# Editing a minibinder against a Lactobacillus Fic/DOC protein

A phenylalanine flanked by glutamates marks one end of this site on the Fic/DOC family protein of Lactobacillus acidophilus. From there the surface runs along a helix toward neighbouring strands and loops.

Target sequence: MSDWIQETLYDNGTLINKLEIRDAQKLAEKEFEITAQRQLFLLKQRIVVKDISVFAKINEFLFMPLYDWAGKYRHGNFYKGNTTFLDCDRFNYAEEDINHVLALQRKENKLLAEDYAQLMDLLNYMHPFREGNGRSIRLFLQCYAANHGQCIIYPLTNDSLIQALTNADISKIAKLIQVENAV

Starting 67-residue minibinder: DTDKLVKAMLKALESGNKKSISELIDLIKSYDETVILVVLAKVKKQAKPGDTFFFKTLYFEIFEYKK

Here is the predicted structure of the unmutated complex.
């Protein structure tokens, strides 16, 4: 088997899932309800983002009721439109880079929008999960901002943010997000 | 009328239970972006700024799903 994406799909293209839902629209609605509840629960827990391992734990928590791949790094390569994401054989280098950035930033009391934009770019390029990378990135960074007494204000519509991420335009990402003191 | 959605959002923040979140998901689908922005501003005044992150993510997911 050479297509790791196909291994995650039923014959009709719906994601294989623990609830055995075959209709893609019904699955999307159920996933939305489950992940919305779990996102709110995580936000209330005030988790400490100690290192990159929290990223996988967030994805696992959001998606484990539905998918066996929840929280697991892909072992095949991934495209979205014209975007090629990180080679699956290089995740250890991405983790080392992100952990280095987190260790330096931990010394700071408050972070800048540029700091969060840099992390967002690194995490978006890594793109390690079968699905939910965007939701997991935003939640990871929101939890991390809370550790610094801050919150991130994402734009309501993501078209400009998605384009800036696709272009790796950290300066534009930083202009599209806003950072406020939470306390 | 925005008061219904404001009340639903504050209830979801307070309780966090499946019923309140399911009711919010169903309700928020009927509002457009401009109304959601007004509602979020009202909720922000009564809750912490970070607490509104959840509702922006929820609305974004609905919008992306309909693409």
């Amino acid at each position: 088997m050479s297509d790791w994406i196909q291994e995650t799909l039923y014959d009709n293209g719906t994601l294989i899932n623990k609830l055995e839902i075959r209709d893609a629209q019904k699955l999307a609605e159920k996933e939305f309800e489950i992940t919305a509840q779990r996102q709110l629960f995580l936000l209330k827990q005030r988790i400490v983002v100690k290192d990159i391992s929290v990223f996988a734990k967030i994805n696992e928590f959001l998606f484990m009721p539905l998918y066996d791949w929840a929280g697991k790094y892909r072992h095949g390569n991934f495209y979205k439109g014209n975007t090629t994401f990180l080679d699956c054989d290089r995740f250890n280098y991405a983790e080392e880079d992100i952990n280095h950035v987190l260790a330096l930033q931990r010394k700071e009391n408050k972070l800048l929008a540029e700091d969060y934009a840099q992390l967002m770019d690194l995490l978006n390029y890594m793109h390690p999960f079968r699905e939910g990378n965007g939701r997991s990135i935003r939640l990871f960074l929101q939890c991390y901002a809370a550790n610094h007494g801050q919150c991130i204000i994402y734009p309501l519509t993501n078209d400009s943010l998605i384009q800036a991420l696709t272009n790796a335009d950290i300066s534009k990402i930083a202009k599209l997000i806003q950072v406020e003191n939470a306390v | 009328d925005t008061d219904k959605l404001v009340k639903a959002m504050l209830k979801a923040l307070e309780s966090g239970n499946k019923k309140s979140i399911s009711e919010l998901i169903d309700l928020i689908k009927s509002y457009d972006e401009t109304v959601i922005l007004v509602v979020l501003a009202k909720v922000k005044k009564q809750a912490k700024p970070g607490d509104t992150f959840f509702f922006k993510t929820l609305y974004f997911e609905i919008f992306e799903y309909k693409k």

All structures and binding outcomes here were computed, and none was measured. Each variant was compared with the reference, the best design up to that point. Edited residues belong to the binder, and their contact partners to the target.

## Lysine in place of Ile25, histidine in place of Thr57, serine in place of Tyr65

Ile25, on helix 2, lay against target Phe32 and Glu33. On helix 4, Thr57 grazed Gln39 and Arg138, and Tyr65 met Ala28. Predicted binding was reduced. The variant had no reliable placement, so its contacts could not explain why.

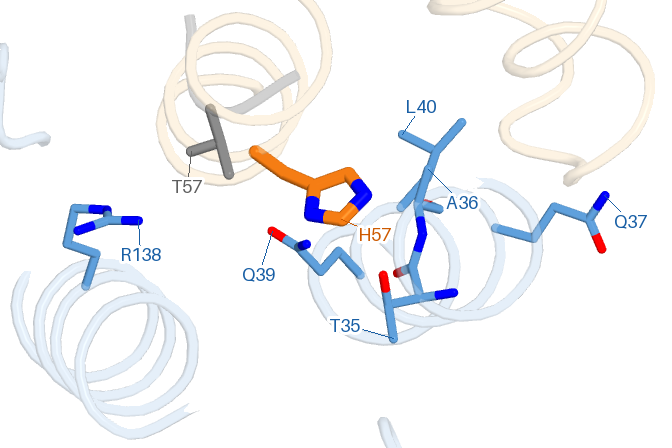
Histidine in place of Thr57, overlaid on the reference pose near target Gln39 and Arg138, with the old side chain gray, the new orange and the target blue. Each close-up shows one of several predicted models, with close polar atoms joined by dashes; the text goes by what most predictions agree on, which may be fewer bonds.

## Aspartate in place of Gly16, glutamine in place of Glu33, methionine in place of Leu37

Gly16, in a loop, brushed target Leu40 and Lys44, while the binder's Glu33 and Leu37, on helix 3, contacted Leu156. The edits were predicted to be damaging. Docking was again uncertain, leaving the cause open.

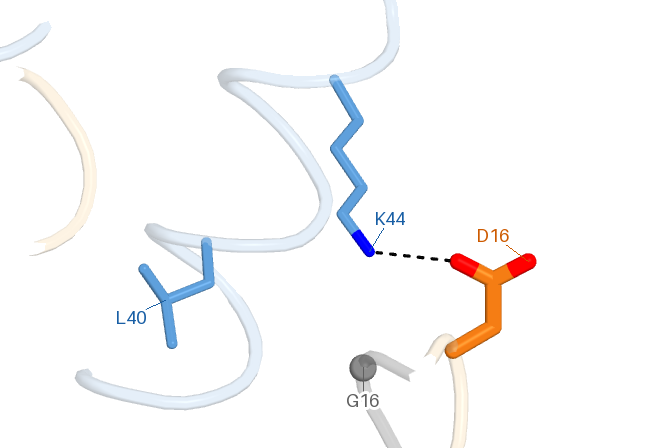
Aspartate in place of Gly16, near target Leu40 and Lys44.

## Threonine in place of Gly16, isoleucine in place of Phe54, glutamine in place of Glu64

Gly16 offered little contact. On helix 4, Phe54 covered target Ala36, Gln39 and Leu40, and Glu64 sat near the similarly charged Asp159. The modelled interface improved, and this variant became the reference.

The binder shifted. Thr16 made a backbone hydrogen bond to Gln37 and nestled against Phe41 and Lys44, Ile54 met Leu43 and Lys44, and Gln64 hydrogen-bonded to Leu156's backbone. Added loop packing and relief of charge repulsion may both have helped.

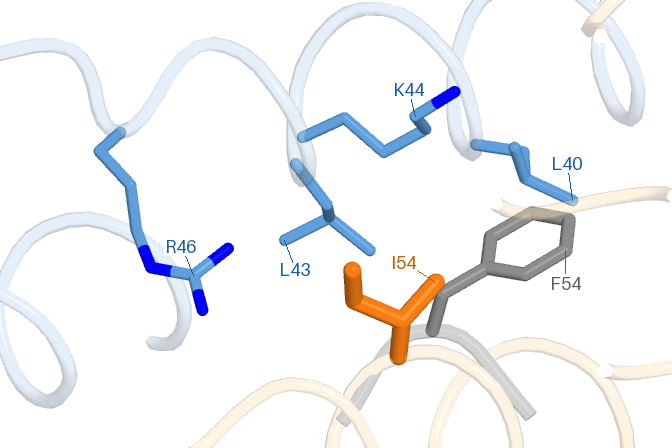
Isoleucine in place of Phe54, with the old binder overlaid on the new pose, near target Leu40, Leu43 and Lys44.

## Tyrosine in place of Lys56, asparagine in place of Phe60, glutamine in place of Glu61

On helix 4, Lys56 touched target Ile153 and formed a salt bridge with Glu180. Phe60 contacted Arg138, Tyr154 and Leu156, and Glu61 paired with Arg138. The edits were predicted to strengthen binding and were carried forward.

Tyr56 lay across Cys151 and Ile153, while Asn60 made only faint contact. Gln61 reached Phe32, Ala36 and Leu40, hydrogen-bonding to Ala36's backbone. Packing on nonpolar surface apparently outweighed the lost salt bridges.

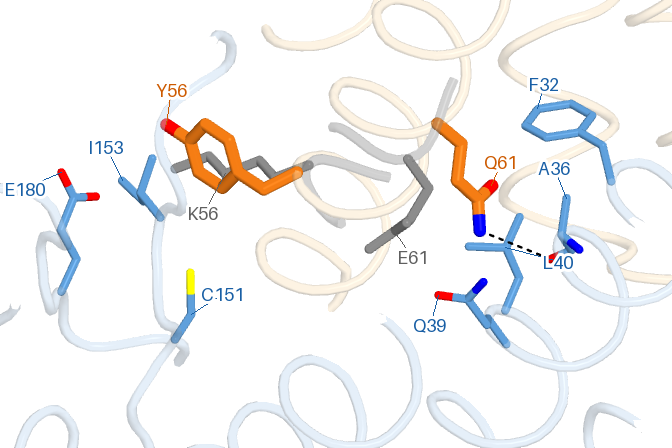
Glutamine in place of Glu61 and tyrosine in place of Lys56, with target Phe32, Ala36, Cys151 and Ile153.

## Phenylalanine in place of Thr16, tyrosine in place of Ser22, glycine in place of Tyr65

Thr16 engaged target Gln37, Leu40, Phe41 and Lys44. Ser22, on helix 2, hydrogen-bonded to Glu33, and Tyr65 now rested on Phe32. Predicted binding was sharply reduced. No dependable pose emerged, though crowding by the new rings or loss of Tyr65's packing could be responsible.

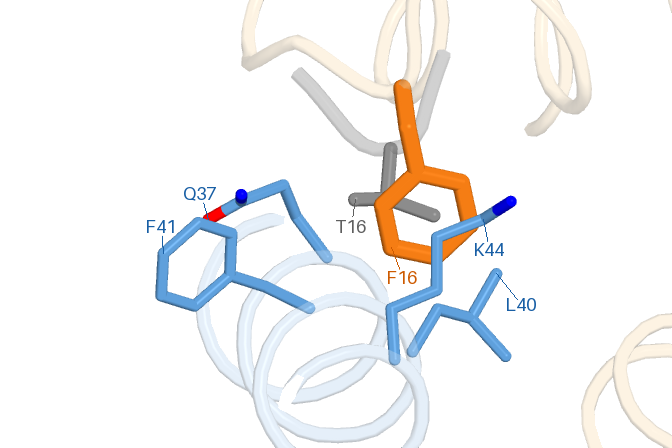
Phenylalanine in place of Thr16, overlaid on the reference pose near target Gln37, Leu40, Phe41 and Lys44.

## Tyrosine in place of Thr16, arginine in place of Ile25, valine in place of Thr52, leucine in place of Gln61

Thr16 and Gln61 gripped the target's helix, Ile25 covered its Phe32 and Glu33, and Thr52, on helix 4, touched Cys151. The edits were predicted to destabilize the complex severely. Placement was again unreliable, hinting that position 16 may lack room for a ring.

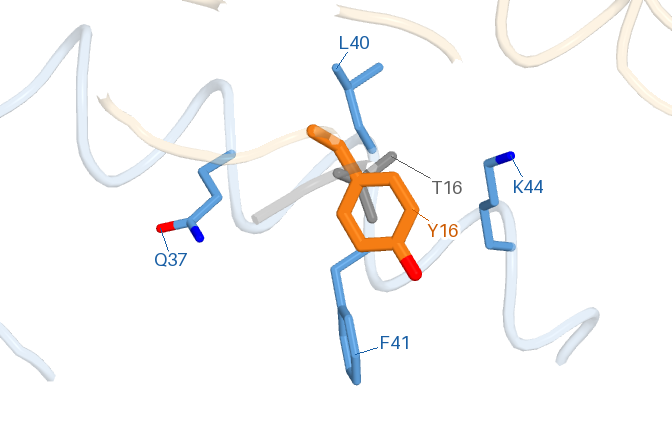
Tyrosine in place of Thr16, near target Gln37, Leu40, Phe41 and Lys44.

## Glutamine in place of Glu14, serine in place of Lys18, lysine in place of Ile25

Glu14, on helix 1, made a backbone hydrogen bond to target Lys44. On helix 2, Lys18 skimmed Gln37 and Ile25 contacted Phe32 and Glu33. Predicted binding fell steeply. Every variant with a positive charge at position 25 had lacked a credible pose, suggesting that nonpolar contact with Phe32 mattered more than pairing with Glu33.

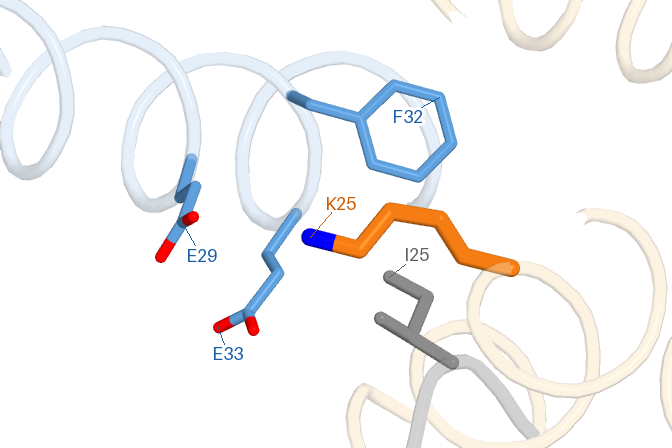
Lysine in place of Ile25, near target Glu29, Phe32 and Glu33.

## Glutamine in place of Asn17, leucine in place of Gln61 and Gln64, tyrosine in place of Phe63

Loop residue Asn17 grazed target Gln37, and Gln61 bonded to Ala36's backbone. Further along helix 4, Phe63 contacted Leu156 and Thr157, and Gln64 brushed Arg138 and Asn158. The modelled interface deteriorated greatly.

Leu61 kept Ala36 and Leu40 but lost Phe32 and the hydrogen bond, which its side chain cannot make. Tyr63 lost Thr157, while Gln17 and Leu64 stayed peripheral. The missing bond was one plausible cause.

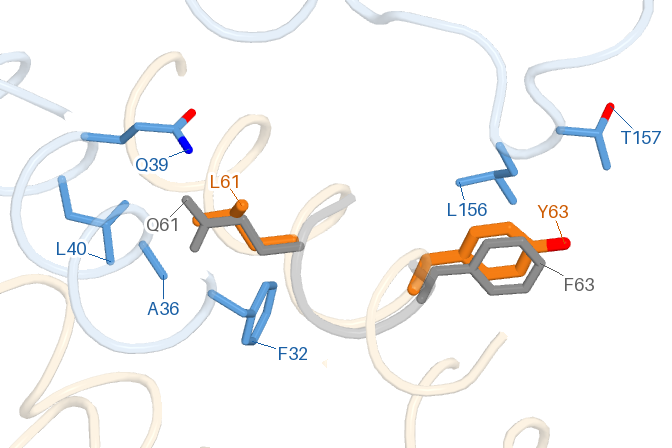
Leucine in place of Gln61 and tyrosine in place of Phe63, with target Phe32, Ala36, Leu156 and Thr157.

## Glutamate in place of Lys18, threonine in place of Ile21, valine in place of Phe53, leucine in place of Gln61

Lys18 and Ile21, on helix 2, bordered target Gln37. Phe53, on helix 4, spanned Leu43, Arg46, Gln142 and Cys151, and Gln61 bonded to Ala36. The combination was predicted to be highly damaging.

Glu18 made no lasting contact, Val53 lost Arg46, and Leu61 again lacked the hydrogen bond. Although Thr21 added Leu40, the binder's Ser22 released target Glu33. Several losses probably accumulated.

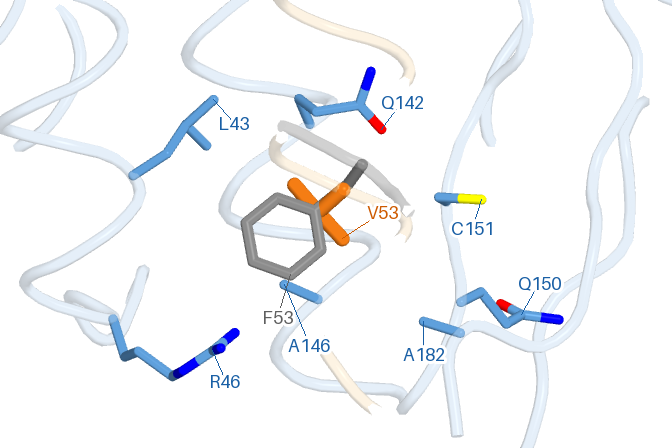
Valine in place of Phe53, with target Leu43, Arg46, Gln142 and Cys151.

## Glutamate in place of Gly50, asparagine in place of Asp51, arginine in place of Tyr59

In the loop before helix 4, Gly50 made a backbone hydrogen bond to target Arg46, and Asp51 grazed Lys44. Tyr59 leaned on Leu156. Predicted binding improved greatly, making this the reference.

Glu50 kept the backbone bond, and Asn51 hydrogen-bonded to Lys44. Arg59 retained Leu156 and bonded to Tyr154's backbone, as did the binder's Asn60. Arginine may suit this loop because its stem can pack while its tip donates hydrogen bonds, although its contribution was not isolated.

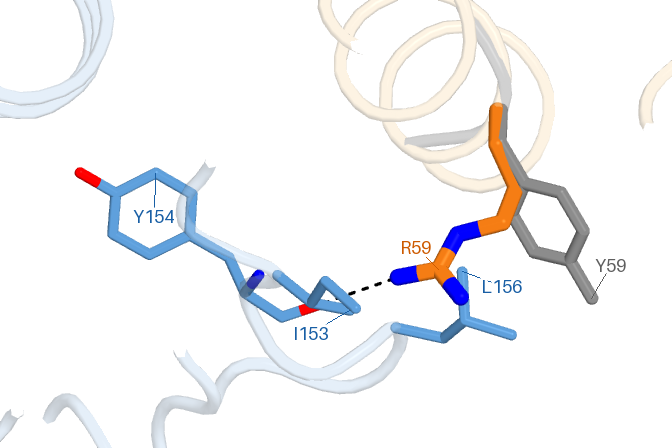
Arginine in place of Tyr59, with target Ile153, Tyr154 and Leu156.

## Proline in place of Lys18, glutamate in place of Ile25 and Gln61, glutamine in place of Asn60

Lys18 contacted target Gln37, and Ile25 covered Phe32 and Glu33. Asn60 bonded to the backbone of Tyr154 and Pro155, and Gln61 to that of Ala36. The edits were predicted to weaken binding.

Pro18 kept Gln37, Gln60 added a bond to Asn158, and Glu61 traded Ala36 for Gln39, Arg135 and a salt bridge with Arg138. Glu25, however, sat near target Glu29 and Glu33, where repulsion may have outweighed any gains.

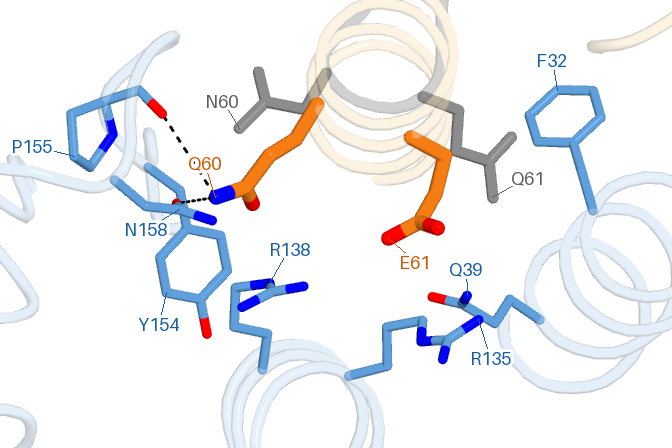
Glutamate in place of Gln61 and glutamine in place of Asn60, with target Gln39, Arg138, Pro155 and Asn158.

## Isoleucine in place of Leu13, threonine in place of Asn17, methionine in place of Lys18, alanine in place of Phe53

Leu13, on helix 1, bonded through its backbone to target Lys44. Asn17 and Lys18 bordered Gln37, and Phe53 contacted Leu43, Arg46, Ala146 and Cys151. The set was predicted to be advantageous and became the reference.

Ile13 and Thr17 preserved the old contacts, while Met18 spread over Glu33, Ile34 and Gln37. Ala53 touched only Gln142, but the binder's Ile54 gained Leu43. This added packing may have repaid the loss of the ring and of Asn51's hydrogen bond.

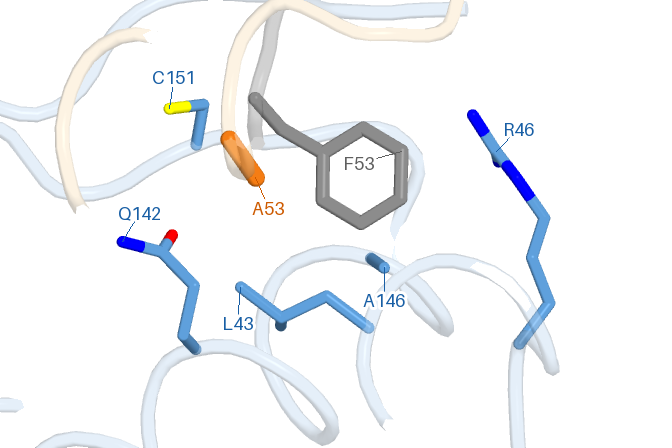
Alanine in place of Phe53, with target Leu43, Arg46, Gln142 and Cys151.

## Leucine in place of Glu14, valine in place of Tyr56, glutamate in place of Phe63

Glu14's backbone bonded to target Lys44, Tyr56 rested on Ile153, and Phe63 on Leu156. The modelled interface deteriorated.

The new residues kept those partners, but the binder's Gln61 lost its bond to Ala36. That loss, or exchanging rings for smaller or charged groups on nonpolar surface, could explain the decline.

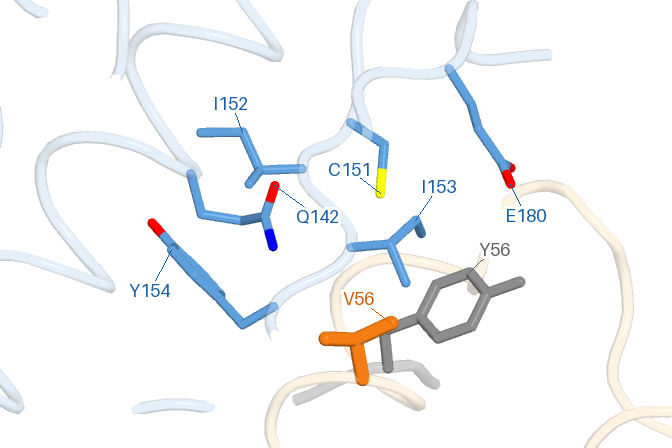
Valine in place of Tyr56, with target Cys151, Ile153 and Tyr154.

## Aspartate in place of Glu14, leucine in place of Ile21 and Ile25

Glu14 bonded to target Lys44, Ile21 met Gln37, and Ile25 covered Phe32 and Glu33. Predicted binding was essentially unchanged, and the reference stood.

Asp14 kept the backbone bond, Leu21 added Ala36, and Leu25 made lighter contact. Conserving each side chain's character probably let small gains and losses balance.

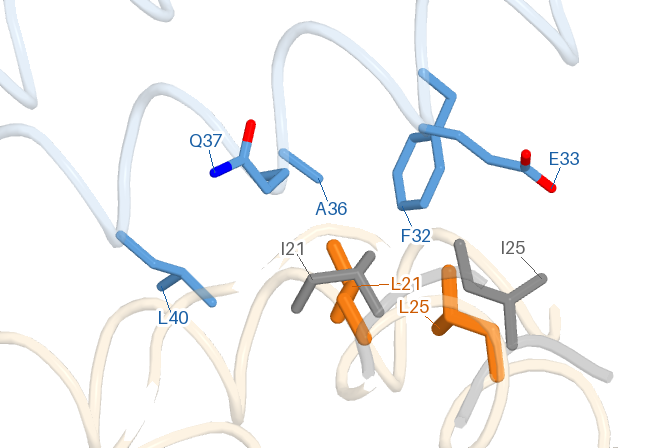
Leucine in place of Ile21 and Ile25, with target Phe32, Glu33, Ala36 and Gln37.

## Phenylalanine in place of Ala53, serine in place of Leu58, arginine in place of Tyr65

On helix 4, Ala53 touched target Gln142, Leu58 met Leu40, and Tyr65 lay on Phe32. The variant was predicted to weaken binding drastically and could not be placed reliably. Earlier references had accommodated Phe53, so the lost hydrophobic groups at 58 and 65 seemed likelier causes.

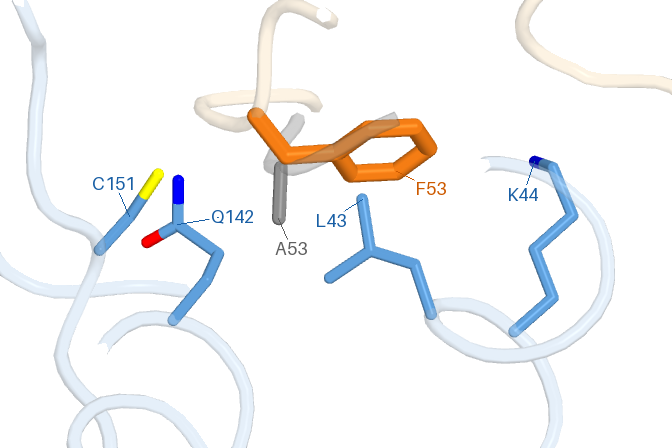
Phenylalanine in place of Ala53, near target Leu43, Gln142 and Cys151.

## Glutamate in place of Ile21, histidine in place of Ser22, leucine in place of Thr52, phenylalanine in place of Leu58

Ile21 contacted target Gln37, Ser22 bonded to Glu33, Thr52 touched Cys151, and Leu58 met Leu40. Predicted binding was greatly reduced.

His22 and Phe58 kept their partners, but Glu21 disengaged and Leu52 only brushed the target. The binder's Thr16 also lost its Gln37 bond and Leu40 contact, suggesting that the neighbouring loop had been unsettled.

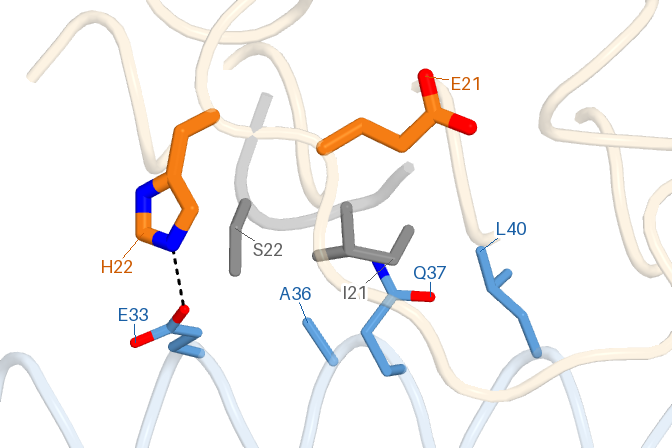
Glutamate in place of Ile21 and histidine in place of Ser22, with target Glu33 and Gln37.

## What this target wants from a binder

The best design was the variant that introduced Ile13, Thr17, Met18 and Ala53, with predicted binding greatly improved over the start.

Final sequence: DTDKLVKAMLKAIESTTMKSISELIDLIKSYDETVILVVLAKVKKQAKPENTAIFYTLRNQIFQYKK

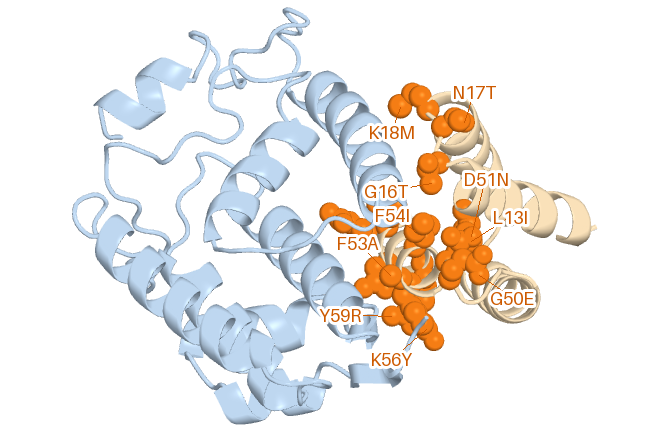
The final complex, with the target pale blue, the binder pale orange and side chains that differ from the start as orange spheres.

Because edits came in groups, individual preferences remained inferences. Along the target's helix, the predictions favored a compact threonine at binder position 16, methionine at 18, and isoleucine or leucine at 21 and 25. They also favored aliphatic residues at 54 and 58 against Leu40, and tyrosine at 65 against Phe32. Across the strand and adjoining loop, they favored rings at 56 and 63, on Ile153 and Leu156.

The favored polar residues reached the target's backbone: Arg59 to Tyr154, Asn60 to Pro155 and Gln61 to Ala36. The binder's own backbone at 13, 14 and 50 engaged target Lys44 and Arg46.

The predictions argued against rings or aspartate at 16, polar residues at 21, either charge at 25, leucine at 61 and replacing Tyr65. Overall, they favored nonpolar packing secured by backbone hydrogen bonds over added salt bridges.